Mutational analysis of a minibinder designed against UreE

The target was the bacterial urease accessory protein UreE.

Target sequence: MLVDSWSRKGEWPSNSAKYKITLEACDRLCRRKNLILDNGIKVLLTLDKVVNFKNGDALKLENGSWVEIIAAKEKVINILSYNNEHQSLLAWHLGNRHLAVQIIDEKKIRIEYDHVILDMLKGLKAELDITNDIFEPELGAYGSHNH

Starting binder sequence: SEAEEAARDARRLTRAVRVFARLVRRLARAVRRGRRGAARRLTRRIRRVMIRALVLFYRVQVVQEDDEVARRGKRARKAYKRLRSEFNSLL

The predicted pose of the binder on its target:
């Protein structure tokens, strides 16, 4: 079964989703990919452009049914900075280490869990919180830094 | 074809991750032996290989209709993340 249609969160009838697919961040960046829905149905995604799917986006099946995309919860480090200068310093260190980063807000950054990076961040006096949460990292010029 | 290109990129990705692994082992030895000049040169080489691997990950990730391409991509990502952690521990 081919799928070549999709919609952004808020642009499809979310209360009418018939199926779901749960995907980690790295699996949400695609153009042509075999997908297995959460109920085991197999579909081939075939898009004209690369899409970085986010939580609450949807695929539209040939029969008009909607498949809701659920961002999987992943083990992450939430990094709280004291101010803009501190956040810039943290982002610089993370960028130098080729890490994928999600900017949550002006004081909060999220990264995939890594014990070595956790230790580095402690040395930079960041407030740290390890959770299982949705991870939606920023894409760089190459598409994504989390690959 | 697009499928053949994806397969070639998956093999290239496997090779890039192997080069990354070899260079990380060399860096670990240089650090352990206090060879600071060698360690700096290896760090620069590793960063270039990491960028090449990231470009290949993007190309492999976005076209995965071939099961072998998908499996190579997944295996390479797991190895890459472990190697990145090891590399960062040596910085």
């Amino acid at each position: 079964m081919l799928v070549d249609s999709w919609s952004r969160k808020g642009e499809w009838p979310s209360n009418s989703a018939k199926y779901k697919i749960t995907l980690e961040a790295c699996d949400r960046l695609c153009r042509r990919k075999n997908l297995i829905l959460d109920n085991g149905i197999k579909v081939l995604l075939t898009l004209d452009k690369v899409v970085n799917f986010k939580n609450g986006d949807a695929l539209k099946l040939e029969n008009g049914s909607w498949v809701e995309i659920i961002a999987a919860k992943e083990k992450v480090i939430n990094i709280l900075s004291y101010n803009n200068e501190h956040q810039s310093l943290l982002a610089w260190h993370l960028g130098n280490r080729h890490l994928a980063v999600q900017i949550i807000d002006e004081k909060k950054i999220r990264i995939e869990y890594d014990h070595v990076i956790l230790d580095m961040l402690k040395g930079l006096k960041a407030e740290l919180d390890i959770t299982n949460d949705i991870f939606e990292p920023e894409l760089g010029a190459y598409g994504s830094h989390n690959h | 074809s697009e499928a053949e290109e994806a397969a070639r990129d998956a093999r290239r990705l496997t090779r890039a991750v192997r080069v990354f692994a070899r260079l990380v082992r060399r860096l670990a030895r240089a650090v352990r032996r206090g060879r600071r000049g060698a360690a700096r040169r290896l760090t620069r080489r590793i960063r270039r290989v990491m960028i090449r691997a990231l470009v290949l990950f993007y190309r492999v990730q976005v076209v995965q209709e071939d099961d072998e391409v998908a499996r190579r991509g997944k295996r390479a990502r797991k190895a890459y993340k472990r190697l990145r952690s090891e590399f960062n521990s040596l910085l």

All structures and binding changes were computed rather than measured, and reflect how a structure prediction model rated each variant's interface.

Design 1 changed E to A at position 65 of the starting binder, which served as the first reference. This loop glutamate had formed a salt bridge with target R32 and a backbone hydrogen bond to target N34. Computed binding went down sharply, and the binder could no longer be placed reliably. Alanine cannot pair with arginine, so the lost salt bridge was a likely cause.

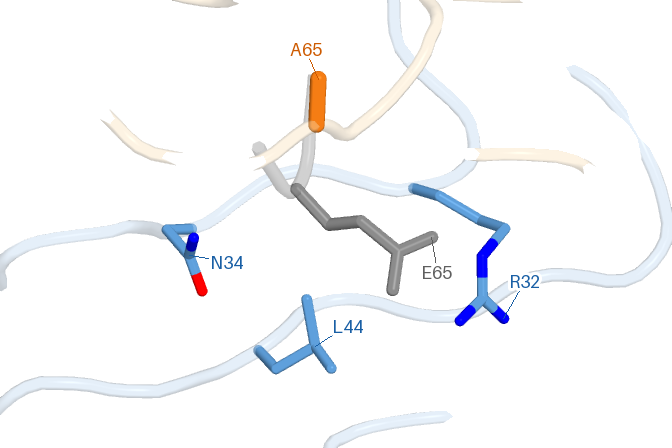
E to A at binder position 65, overlaid on the reference pose, with the old side chain gray, the new one orange and target R32, N34 and L44 blue. The close-ups each come from a single predicted structure, whose polar contacts are dashed; the text goes by what most predictions agree on, which may be fewer bonds.

Design 2 combined E to D at position 2 with N to D at position 88. In helix 1, E2 had paired with target R31 and R32, while N88 in helix 3 had rested against target R97 and I117. The pair was predicted to be strongly deleterious, leaving no dependable binding mode. A shorter reach at position 2 or a charge beside the target's isoleucine could have been responsible.

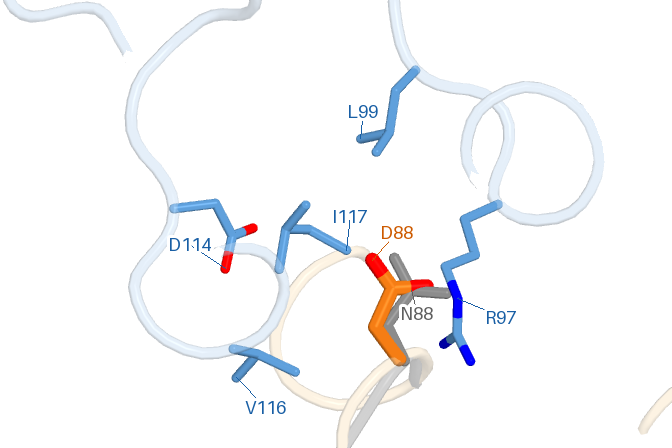
N to D at binder position 88, overlaid on the reference pose near target R97, D114 and I117.

Design 3 introduced Q to N at position 64 and Y to N at position 80. The loop residue Q64 had bonded backbone to backbone with target R32, and Y80 in helix 3 had lacked a consistent target partner. Predicted affinity decreased greatly, and the binder's placement became uncertain. The contacts did not explain this, since asparagine offers the same backbone groups.

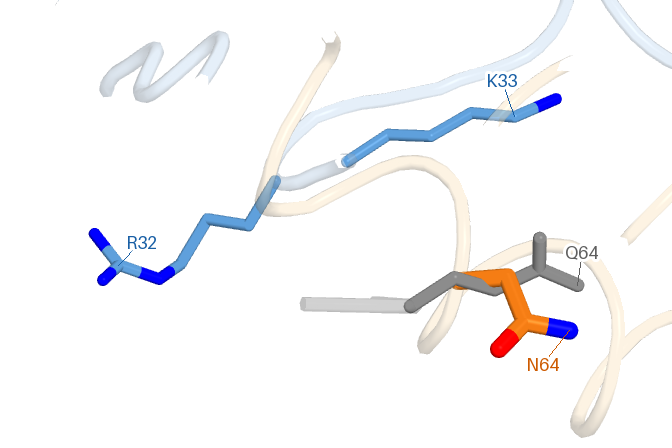
Q to N at binder position 64, overlaid on the reference pose beside target R32 and K33.

Design 4 changed L to K at position 91, the binder's C-terminus, where leucine had grazed target R97. The mutation was predicted to be neutral and was not kept. The lysine hydrogen-bonded to the backbone of target N96, but such a bond may be worth little at a mobile chain end.

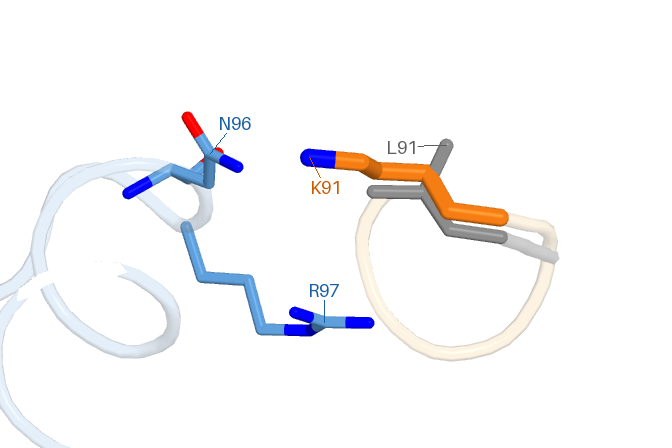
L to K at binder position 91, with target N96 and R97.

Design 5 carried F to L at position 57, Y to M at position 80 and S to A at position 85. Of these helical residues, only S85 had engaged the target steadily, through a hydrogen bond to D114. The modelled interface deteriorated. A85 merely brushed target D114 and V116, and binder E2 lost its salt bridge with target R32. Removing the hydroxyl may have contributed, as may replacing the aromatic residues.

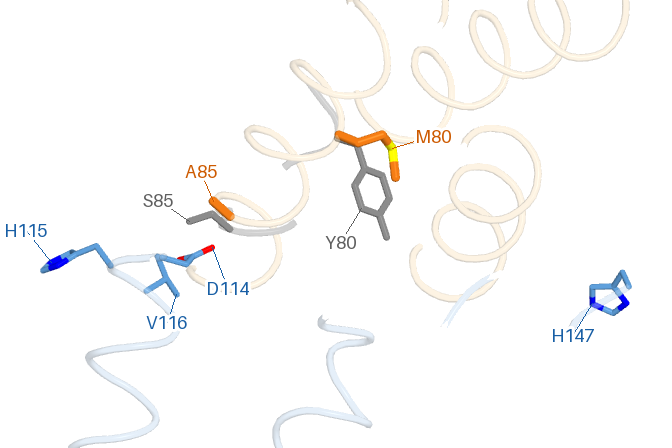
S to A at binder position 85 and Y to M at position 80, with target D114, H115, V116 and H147.

Design 6 comprised R to Q at position 47, R to E at position 77 and K to R at position 81. R47 in helix 2 had lightly contacted target N96 and H98. In helix 3, R77 had lain against target C26, and K81 had paired with target E112. Computed binding went down steeply, with no trustworthy pose. The reduced positive charge may have suited the surface around target E112 poorly, although no mutation could be singled out.

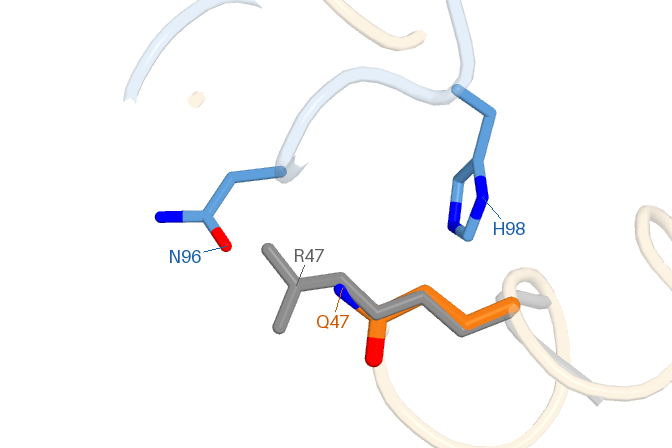
R to Q at binder position 47, overlaid on the reference pose near target N96 and H98.

Design 7 altered helix 2, with L to S at position 54 and V to P at position 62. L54 had touched target H147. V62 had nestled among target L29, C30 and V50 while bonding to the backbones of target R31 and R32. The modelled interface deteriorated severely. The binder shifted, bringing S54 against target Y142 and P62 just within reach of target D27, and binder Q64 and E65 lost their bonds to target R32. Proline lacks an amide hydrogen and restricts the chain, so it probably disrupted the backbone pairing.

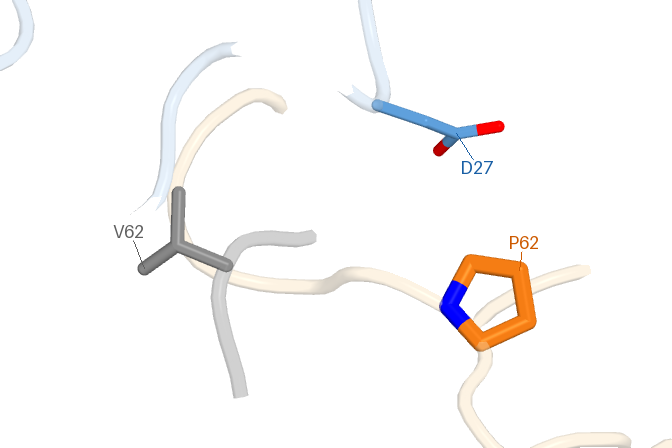
V to P at binder position 62 near target D27, with the old binder overlaid on the new pose.

Design 8 changed G to W at position 73, a helix 3 site with no persistent target contact. Predicted affinity increased, and this design replaced the starting binder as the reference. W73 packed against target C26. Nearby, binder K74 and R77 gained salt bridges with target D27 and E112, respectively, and binder Q64 hydrogen-bonded to target K33. The large ring probably filled vacant space, and replacing glycine may also have steadied the helix.

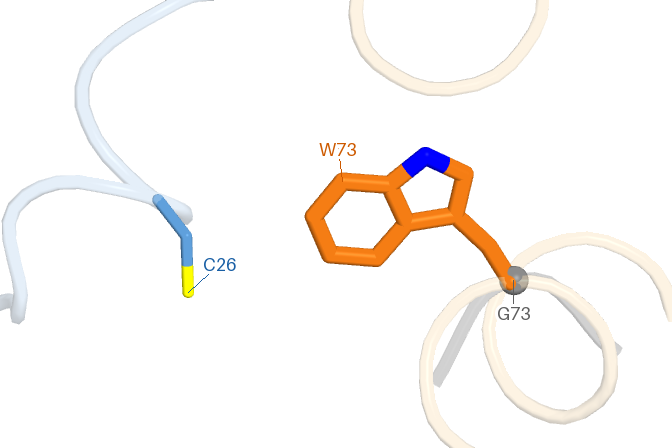
G to W at binder position 73, with target C26.

Design 9 changed R to K at position 77, where arginine had contacted target C26 and paired with target E112. Computed binding went down. Lysine kept the charge but held neither contact, suggesting that a positive charge alone was insufficient at this site.

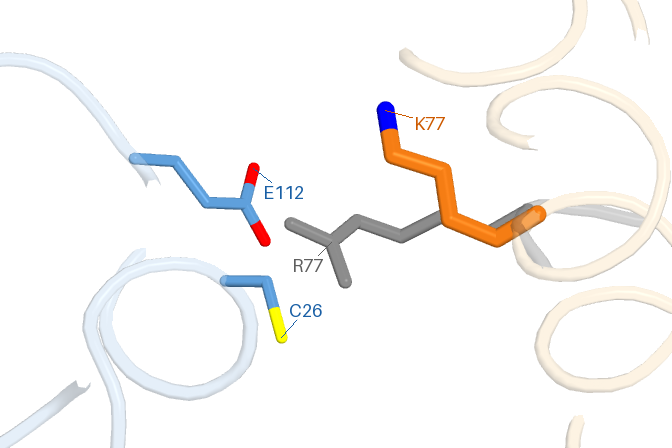
R to K at binder position 77, with target C26 and E112.

Design 10 changed Y to F at position 58 in helix 2, where tyrosine had leaned on target L29 and Y142. Predicted affinity was essentially unchanged, and the tyrosine was retained. F58 still met target L29, along with G143 and S144, so the hydroxyl appeared dispensable.

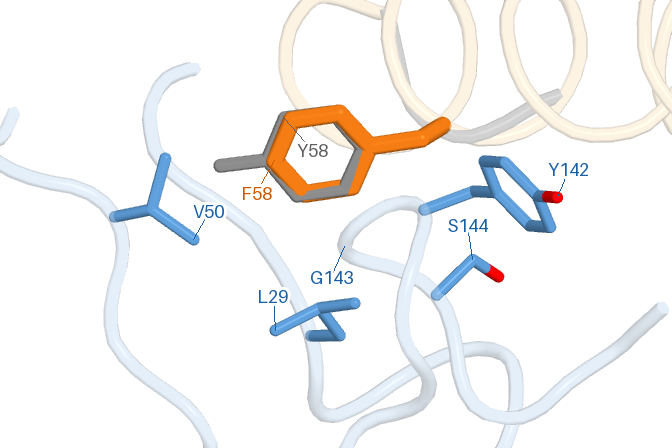
Y to F at binder position 58, with target L29, Y142, G143 and S144.

Design 11 combined L to E at position 54, E to S at position 65 and R to Y at position 84. In the reference, L54 had touched target Y142, E65 had engaged target R32 and N34, and R84 in helix 3 had contacted target L99 and the H98 backbone. The combination was predicted to be highly deleterious. E54 hydrogen-bonded to target H98, and Y84 to the backbones of target N96 and R97. S65 kept the bond to target N34 but lost the salt bridge with R32. That loss echoed design 1 and may have outweighed the new bonds, although it was not isolated here.

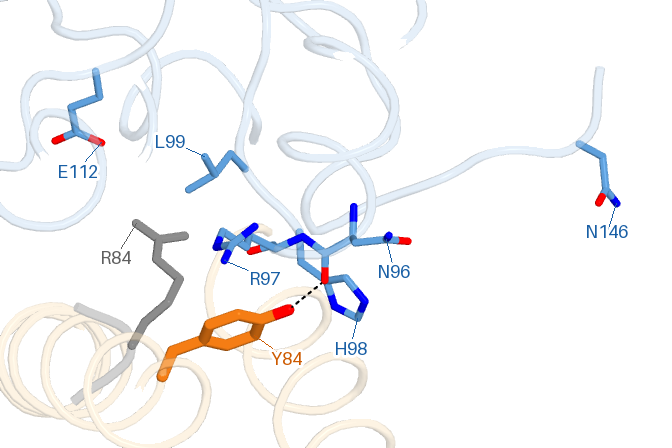
R to Y at binder position 84, with target N96, R97, H98 and L99.

Design 12 changed Q to R at position 61 in helix 2. The glutamine had hydrogen-bonded to the backbone of target C26 and touched target L29. Predicted affinity decreased sharply. R61 preserved these contacts and also reached the backbone of target A25, while binder Q64 lost its bond to target K33. The contacts hardly explained so large a drop, though added bulk and charge near the target's basic R31 to K33 stretch may have been unfavorable.

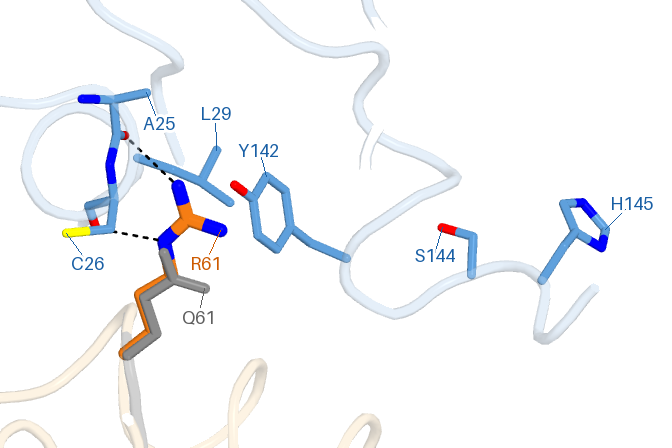
Q to R at binder position 61, with target A25, C26 and L29.

Design 13 paired V to A at position 62 with S to R at position 89. The valine side chain had sat against target C30 and V50, and S89 in helix 3 against target V116. Computed binding went down by a wide margin. R89 still touched target V116, and A62 kept the backbone bonds but lost the side-chain packing. Alanine was probably too small for this hydrophobic patch, although a cost from the arginine could not be excluded.

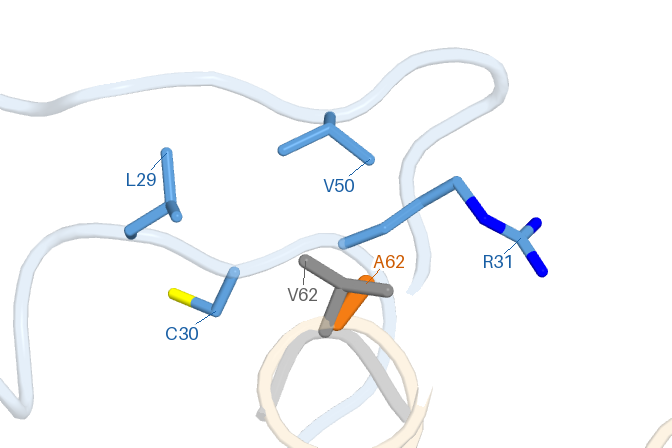
V to A at binder position 62, with target L29, C30, R31 and V50.

Design 14 introduced R to W at position 77 and N to F at position 88. R77 had engaged target C26 and E112, and N88 had contacted target R97 and I117. The modelled interface improved, and both mutations joined W73 in the reference. W77 had no stable target partner, whereas F88 lay against target R97 and binder S85 gained contact with target V116. Aromatic rings pack well against arginine, which may have offset the lost salt bridge, but neither mutation was tested alone.

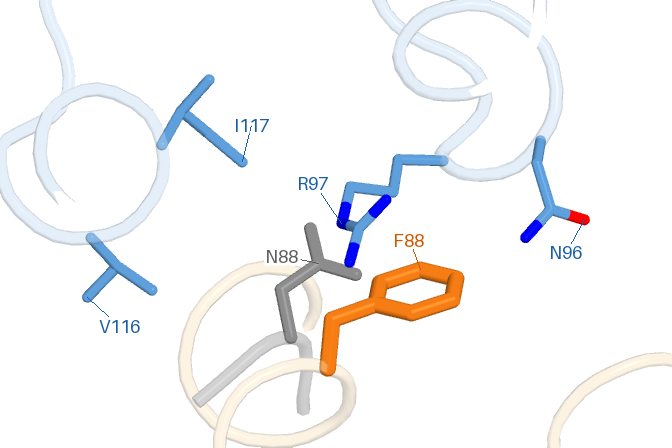
N to F at binder position 88, with target N96, R97, V116 and I117.

Design 15 carried L to T at position 54, V to P at position 55 and L to Q at position 91. In helix 2, L54 and V55 had touched target H98 and H147, respectively, while L91 had made no lasting contact. Computed binding went up, and all three mutations entered the reference. None of the new residues consistently met the target, and binder R84 shifted its packing from target L99 to H98. The contacts offered no clear explanation for the gain.

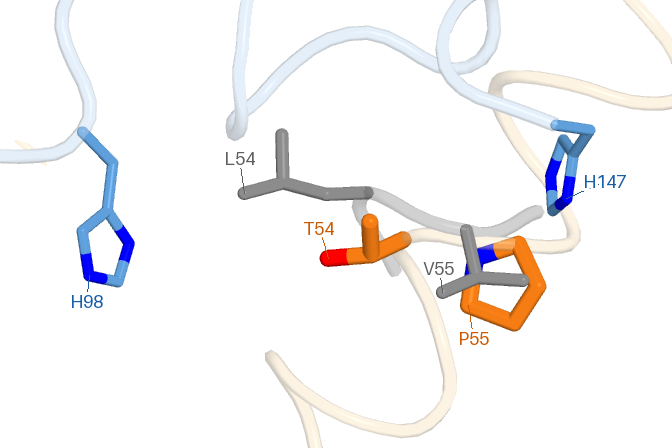
L to T at binder position 54 and V to P at position 55, with target H98 and H147.

Design 16 combined E to D at position 2 with V to I at position 62. E2 had paired with target R31, and V62 had occupied the patch formed by target L29, C30 and V50. The mutations were predicted to be neutral together and were not adopted. D2 preserved the salt bridge, and I62 the packing and backbone bonds, probably because each resembled its predecessor. The apparent tolerance of D2 pointed to D88 as the likelier problem in design 2, albeit in a different background.

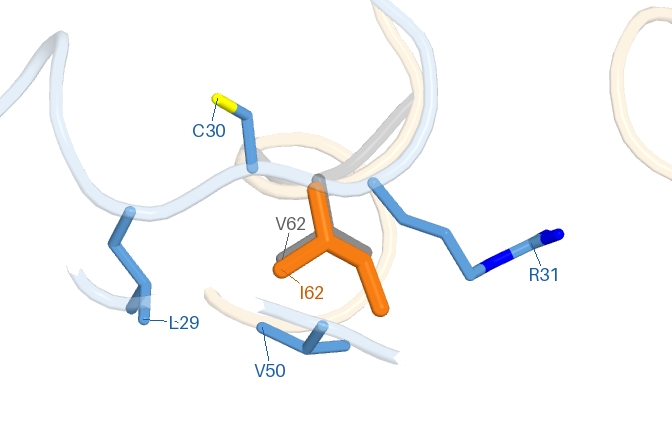
V to I at binder position 62, with target L29, C30, R31 and V50.

Design 15 was the best overall, with predicted binding far above that of the starting binder and a confidently modelled interface. It carried T54, P55, W73, W77, F88 and Q91.

Final binder sequence: SEAEEAARDARRLTRAVRVFARLVRRLARAVRRGRRGAARRLTRRIRRVMIRATPLFYRVQVVQEDDEVARRWKRAWKAYKRLRSEFFSLQ

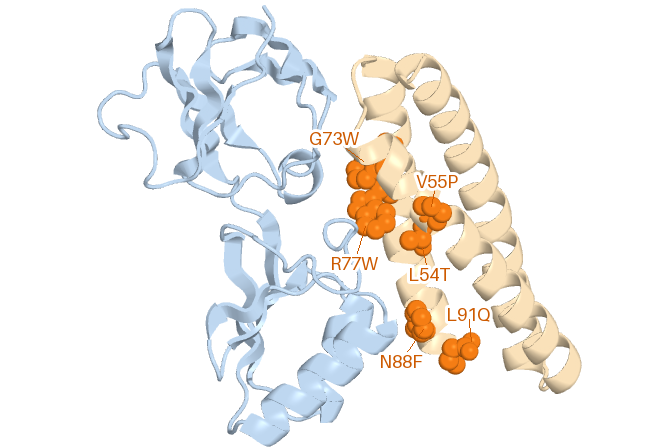
The final complex, with the target pale blue, the binder pale orange and side chains that differ from the start as orange spheres.

Overall, the predictions favored a binder anchored along target C26 to N34 by the end of helix 2 and the following loop. They favored glutamine at binder position 61, a branched hydrophobic residue at 62, backbone pairing through 62 and 64, and glutamate at 65 opposite target R32. Either tyrosine or phenylalanine served at 58 against target L29. In helix 3, tryptophan at 73 against target C26 was the only individually demonstrated gain in computed binding. The best model also placed binder K74, K81 and S85 against acidic target residues, R84 against target H98 and F88 against target R97, although their separate contributions were unresolved.

The predictions disfavored alanine at binder position 65, arginine at 61 and lysine in place of arginine at 77. Less directly, because these came with other mutations, they also argued against proline or alanine at 62, serine at 65 and aspartate at 88.